The binder covered a surface of a GIY-YIG nuclease family protein from Actinomadura that comprised a strand near the N-terminus, a neighboring helix and the C-terminal tail. Every structure and binding effect described here was computed, and none was measured in an experiment.

Target sequence: MNLDETVNVSVRFSWELMGEVILDHKGSLAFPRMQFPWDGGGVYRITGRRPIETTSAYDRRSRWFFYIGQSRDIPARLNKYRNPGPNQATNIRVNEALRAELRQGTRISLSVAREMRIKVGKEWRDLDTGSTIQRTLAESAALMQAYATEDLGDVDILNKGLDDSVDREFKDAPWP

Starting minibinder, 71 residues: MEDEFEEFARFMALLRRNWRRFRRRKRKDGHPAMIVRNGNLRVRVEAETDDDGDHVVVTLTVQFYFRKRDR

The starting design had no reliable placement on the target. Each round edited the baseline, meaning the best design up to that point.

## Round 1: binder positions 18 and 21

Tryptophan in place of Asn18 and leucine in place of Arg21 left predicted affinity about where it was. Both made the binder's helix more hydrophobic, but its placement remained too uncertain to assign contacts. Neither edit was kept.

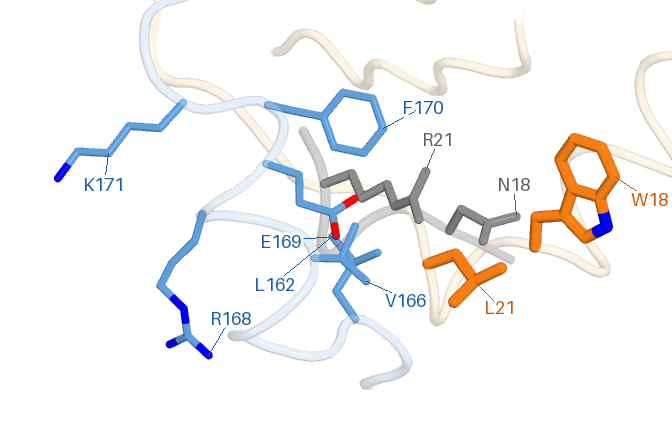
Binder Asn18 and Arg21 (gray) and their replacements Trp18 and Leu21 (orange), with target Val166, Glu169 and Phe170 (blue). The close-ups each come from a single predicted structure, whose polar contacts are dashed; some don't hold up in repeat predictions, and the text doesn't count them.

## Round 2: binder positions 38 and 65

Glutamine in place of Asn38 and lysine in place of Tyr65 were expected neither to help nor to hurt. Gln38, on the second strand, hydrogen-bonded to target Trp175 and lay against it, while Lys65, on the fourth, met target Asp4. These contacts brought no clear advantage, and the start remained the baseline.

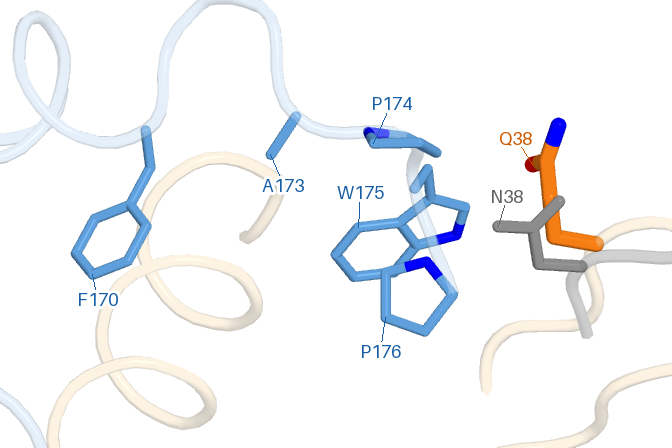
Glutamine in place of Asn38, with target Phe170, Pro174 and Trp175.

## Round 3: binder positions 8 and 16

With tyrosine in place of both Phe8 and Arg16, predicted affinity hardly moved. The helix gained a hydroxyl at one site and traded a charge for a ring at the other, without settling on the target. Both edits were dropped.

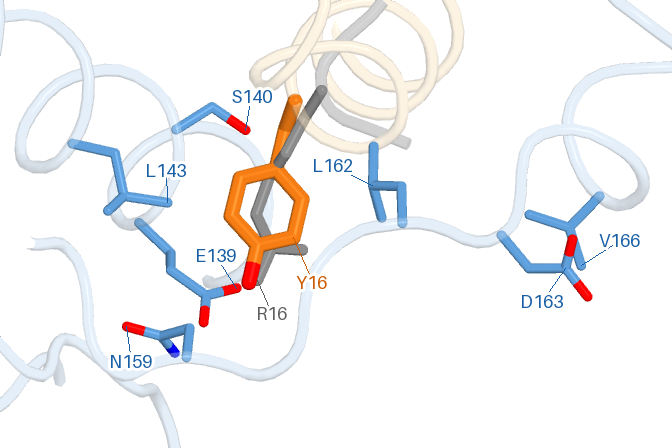
Tyrosine in place of Arg16, with target Glu139, Ser140 and Leu143.

## Round 4: binder positions 11 and 40

Tyrosine in place of Phe11, in the helix, and serine in place of Asn40, in a loop, had little predicted effect. These conservative changes left the binding geometry unresolved, and the baseline stood.

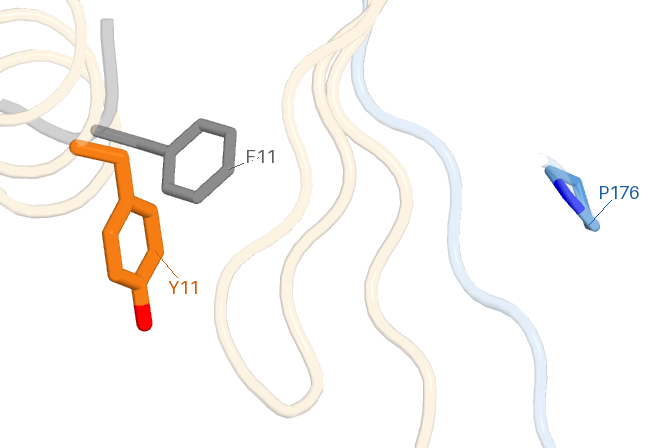
Tyrosine in place of Phe11, with target Pro176.

## Round 5: binder positions 12 and 66

Isoleucine in place of Met12 and asparagine in place of Phe66 were predicted to stabilize the complex. The binder now had a defined position, with Ile12 in its helix resting on Leu137, Ser140 and Met144 of the target helix. Asn66, in a loop, hydrogen-bonded to target Asp4. A branched hydrocarbon plausibly suited the largely nonpolar patch, and an amide the acidic site, though their contributions could not be separated. Both entered the baseline.

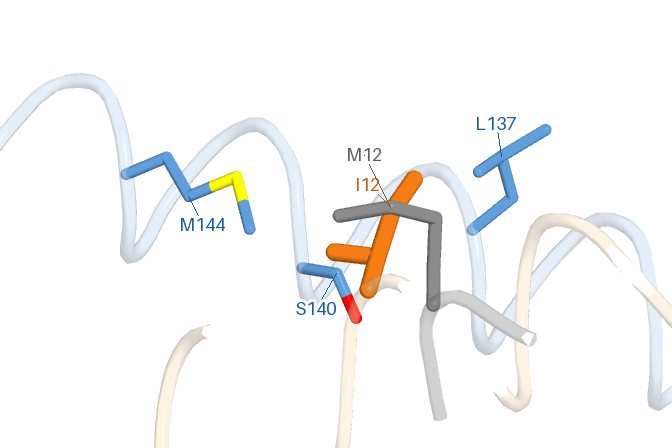
Isoleucine in place of Met12, with target Leu137, Ser140 and Met144.

## Round 6: binder position 60

With phenylalanine in place of Leu60, predicted affinity rose. This fourth-strand residue kept its backbone pairing with target Val9, but where leucine had touched target Met144, the ring also reached Leu137 and Ala141. It probably filled the space against the target helix more completely. Elsewhere, binder Phe22 met target Met144 and binder Arg24 formed a salt bridge with target Glu150, while binder Leu15 left Met144. Phe60 was carried forward.

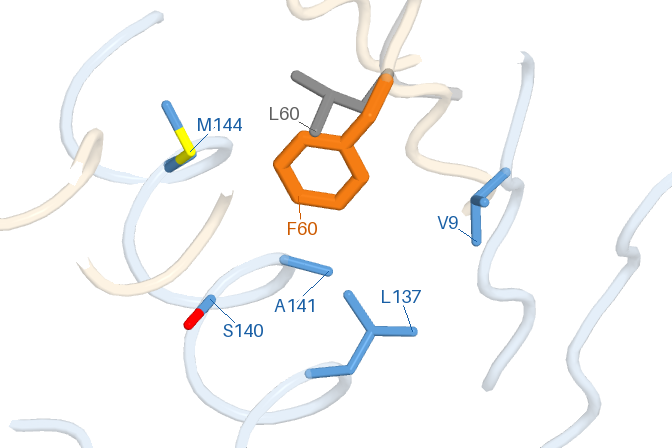
Phenylalanine in place of Leu60, with target Val9, Leu137, Ala141 and Met144.

## Round 7: binder positions 5 and 6

Methionine in place of Phe5 and arginine in place of Glu6 made little difference to predicted affinity. Early in the helix, Phe5 had nestled among target Ile118, Val120, Ile133, Gln134 and Leu137. Methionine reached only Ile133, and Arg6 lost the glutamate's contact with that residue. The contacts did not explain why so much lost packing cost so little. The baseline was unchanged.

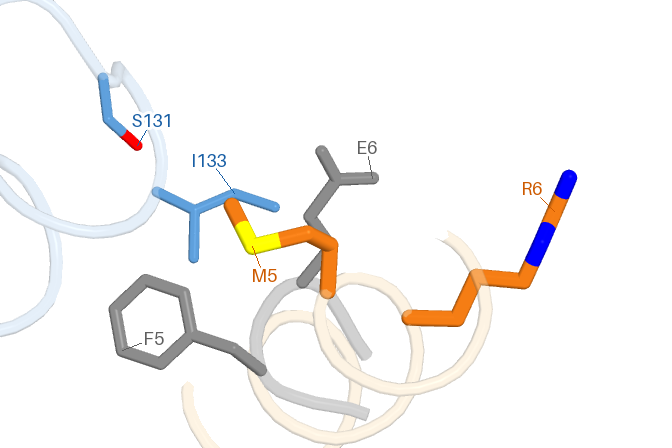
Methionine in place of Phe5 and arginine in place of Glu6, with target Ser131 and Ile133 and the old binder superimposed on the new pose.

## Round 8: binder positions 15 and 62

Phenylalanine in place of Leu15 and leucine in place of Val62 were predicted to be roughly neutral. Helix position 15 exchanged target Trp175 for Ser140, Leu143, Met144 and Leu162, while strand position 62 kept its backbone bond to target Val7. Losses along the helix, including binder Phe5 against target Leu137, may have offset the ring's wider reach. Neither edit was retained.

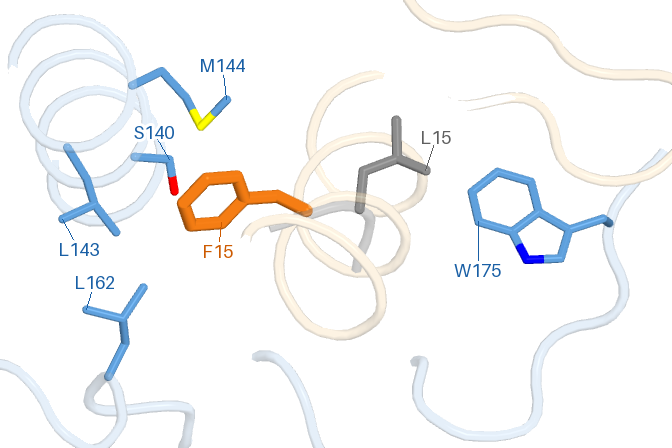
Phenylalanine in place of Leu15, with target Ser140, Leu143, Met144, Leu162 and Trp175.

## Round 9: binder positions 2 and 64

After glutamine was put in place of Glu2 and glutamate in place of Phe64, predicted affinity held about level. Glu2, at the start of the helix, had only grazed target Arg125, so there was little to lose. Glu64 gave up the strand's backbone bonds to target Asp4 and Glu5, perhaps through charge repulsion, yet without an evident penalty. The pair was set aside.

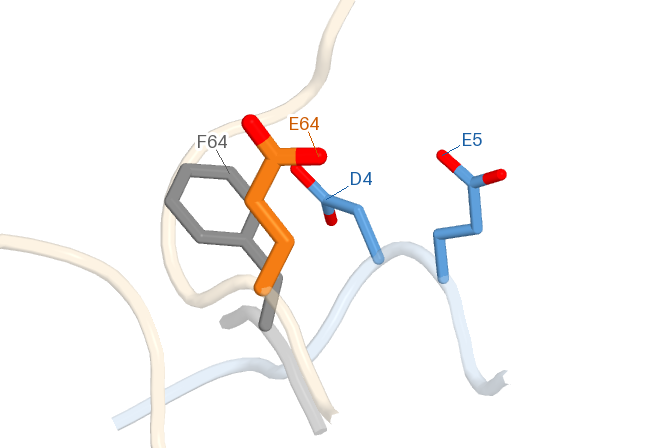
Glutamate in place of Phe64, with target Asp4 and Glu5.

## Round 10: binder positions 5 and 16

Leucine in place of Phe5 and lysine in place of Arg16 left the complex's predicted stability much the same. Leu5 retained only target Ile118 from the ring's former surroundings. Lys16 preserved the salt bridge to target Glu139 and the contacts with Ser140 and Leu143, suggesting that either long, positive side chain could serve there. The baseline stayed as it was.

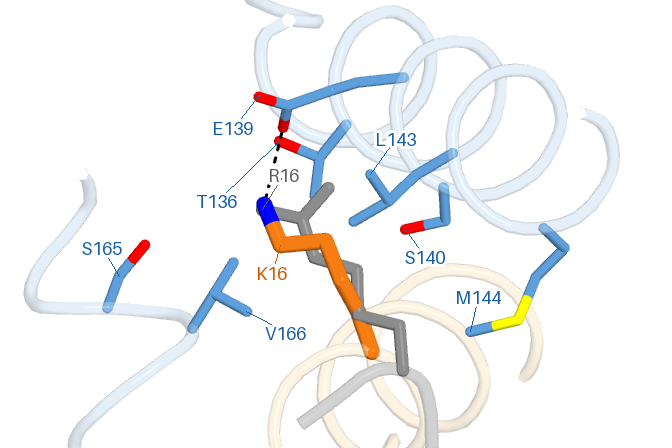
Lysine in place of Arg16, with target Glu139, Ser140 and Leu143.

## Round 11: binder positions 56 and 63

Alanine in place of Val56 and threonine in place of Gln63, both on the fourth strand, were expected to matter little. Ala56 kept the backbone bond to target Phe13 and still touched Phe13 and Gln145. Thr63 hydrogen-bonded to target Thr6, where glutamine had leaned on Leu3 and Thr6. The exchange looked roughly even and was not adopted.

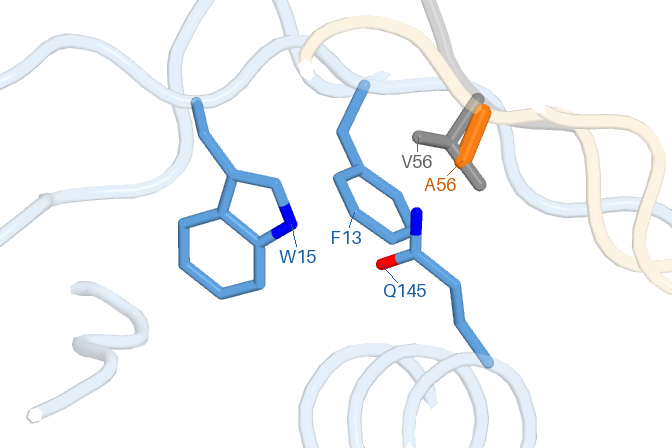
Alanine in place of Val56, with target Phe13, Trp15 and Gln145.

## Round 12: binder position 64

Aspartate in place of Phe64 produced no appreciable change in predicted affinity. The backbone bond to target Glu5 survived, while that to Asp4 disappeared. As with glutamate, an acid beside the target's acids seemed to loosen the end of the strand at little overall cost. Phe64 stayed.

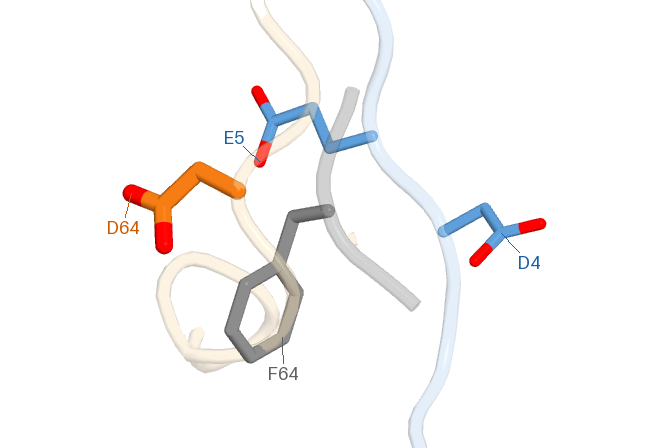
Aspartate in place of Phe64, with target Asp4 and Glu5.

## Round 13: binder position 62

On its own, leucine in place of Val62 was predicted neither to stabilize nor to destabilize the complex. Both residues paired with target Val7 through the backbone, and the longer side chain found no new partner. Binder Asn38 gained a hydrogen bond to target Trp175, while binder Arg16 lost packing against target Glu139. The edit was not kept.

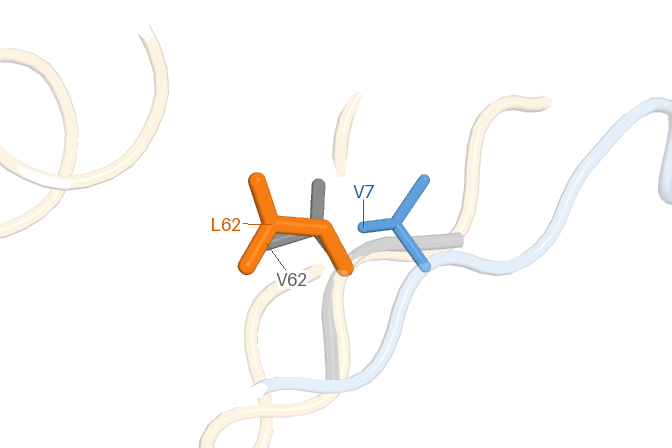
Leucine in place of Val62, with target Val7.

## Round 14: binder positions 47 and 66

With serine in place of Ala47 and aspartate in place of Asn66, predicted affinity stayed essentially flat. Ser47, on the third strand, touched target Gln145 as alanine had, without adding a hydrogen bond. Asp66 lost the backbone bond to target Asn2 and moved from Asp4 to Leu3, possibly because of the like charge. The baseline held.

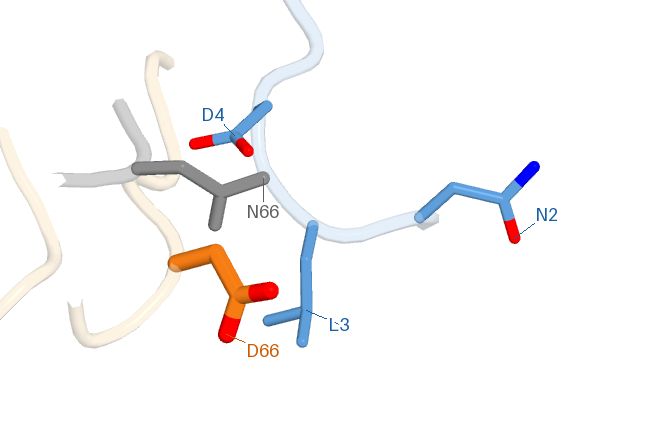
Aspartate in place of Asn66, with target Asn2, Leu3 and Asp4.

## Round 15: binder positions 18 and 63

Phenylalanine in place of Asn18 and arginine in place of Gln63 were predicted to destabilize the complex. Asn18 had sat against Phe170 and Trp175 in the target's tail, whereas the ring met Ala173. Arg63 kept target Thr6 but lost Leu3. The binder shifted, and its Glu6, Leu15 and Arg16 came away from target Ile133, Trp175 and Ser140, respectively. Bulk at position 18 may have disturbed the docked helix, an effect that tryptophan could not have revealed in the unplaced design of round 1. Arg63 could also have contributed, and both were discarded.

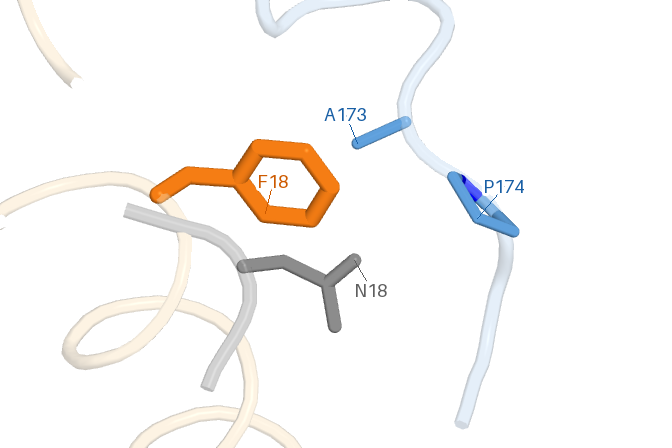
Phenylalanine in place of Asn18, with target Ala173 and Pro174 and the old binder superimposed on the new pose.

## Round 16: binder positions 16 and 62

Lysine in place of Arg16, together with leucine in place of Val62, was expected to help. Their own partners did not change: Lys16 held the salt bridge to target Glu139, and Leu62 the backbone bond to target Val7. Along the helix, however, binder Ala13 reached target Thr136, binder Trp19 met target Ile157, and binder Arg20 hydrogen-bonded to the backbone of target Asn159. The helix may have seated better. Each edit had appeared in a neutral round, so the credit went to the pair, which joined the baseline.

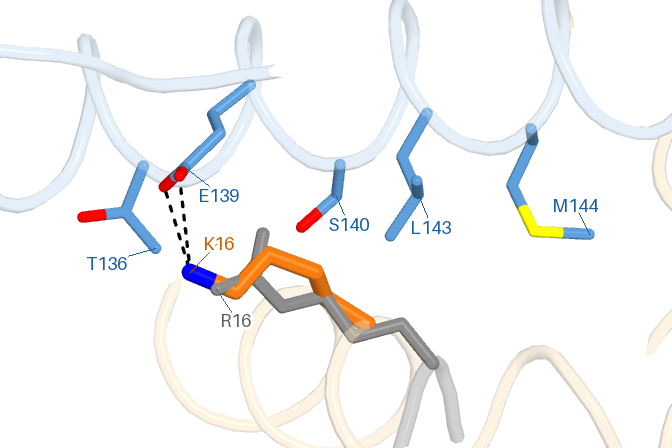
Lysine in place of Arg16, with target Thr136, Glu139, Ser140 and Leu143.

## Round 17: binder positions 38 and 64

With lysine in place of Asn38 and aspartate in place of Phe64, predicted affinity fell. Asn38 had lain against target Phe170 and hydrogen-bonded to its backbone, while lysine merely touched Trp175. Asp64 lost the backbone bond to target Asp4 and the packing against Glu5, and binder Arg20 released target Asn159. Aspartate alone had been tolerated, which cast suspicion on Lys38, although that test had used an earlier baseline. Neither edit went forward.

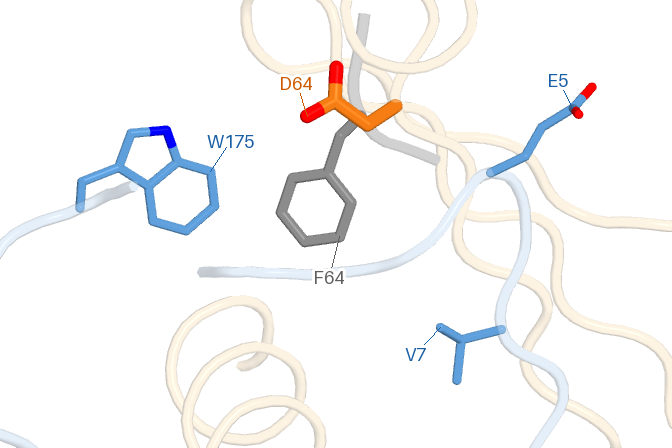
Aspartate in place of Phe64, with target Glu5, Val7 and Trp175.

## Round 18: binder positions 56 and 57

Alanine in place of Val56 and isoleucine in place of Val57 raised predicted affinity. Ala56 stayed paired with target Phe13 but no longer touched Gln145, and Ile57 lay along target Arg12 as valine had. In the helix, binder Phe5 gained target Ile133 and binder Ile12 gained target Thr136, while other contacts lapsed. These small exchanges did not clearly explain the gain. Ala56 had been part of a neutral pair before, but Ile57 was never tested alone. Both were kept.

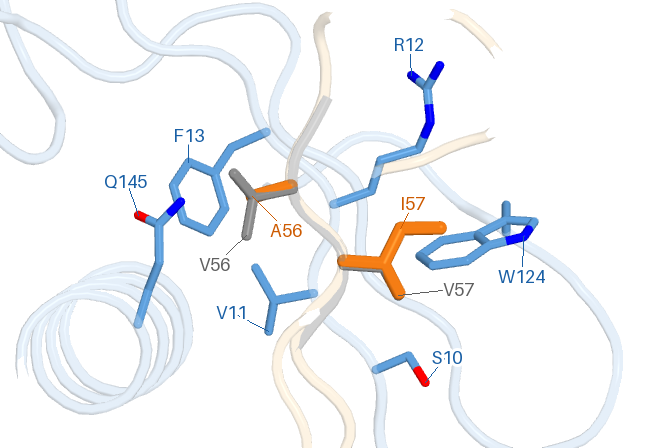
Alanine in place of Val56 and isoleucine in place of Val57, with target Arg12, Phe13 and Gln145.

## The resulting design

The best design came from round 18 and carried Ile12, Lys16, Ala56, Ile57, Phe60, Leu62 and Asn66. It was predicted to bind far better than the start, with a confidently modelled interface.

Final sequence: MEDEFEEFARFIALLKRNWRRFRRRKRKDGHPAMIVRNGNLRVRVEAETDDDGDHAIVTFTLQFYNRKRDR

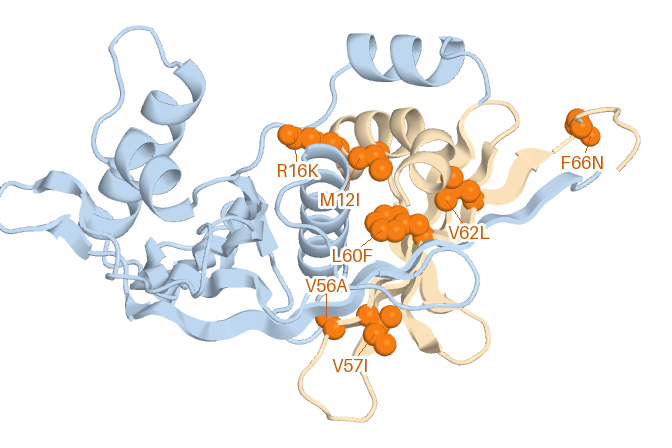
The whole final complex, with the target pale blue, the binder pale orange and side chains that differ from the start as orange spheres.

The predictions favored a binder whose fourth strand paired with the target's N-terminal strand, through the backbones of binder positions 56, 58, 60, 62 and 64, continuing into Asn66. The clearest side-chain preference was for phenylalanine over leucine at 60, against target Leu137, Ala141 and Met144. Alanine at 56 and aliphatic residues at 57 and 62 were supported only as members of pairs.

On the binder's helix, the favored arrangement put a branched hydrophobic residue at 12 against target Ile133 and Leu137, a positive charge at 16 beside target Glu139, and tryptophan at 19, never varied, against target Leu143, Tyr147 and Ile157. Position 5 tolerated other hydrophobic side chains.

Facing the target's tail, the predictions favored keeping compact, polar asparagines at binder positions 18 and 38, beside target Phe170. The combinations to avoid were phenylalanine at 18 with arginine at 63, and lysine at 38 with aspartate at 64. Acids at binder positions 64 or 66, near target Asp4 and Glu5, gave up backbone pairing and brought no predicted benefit.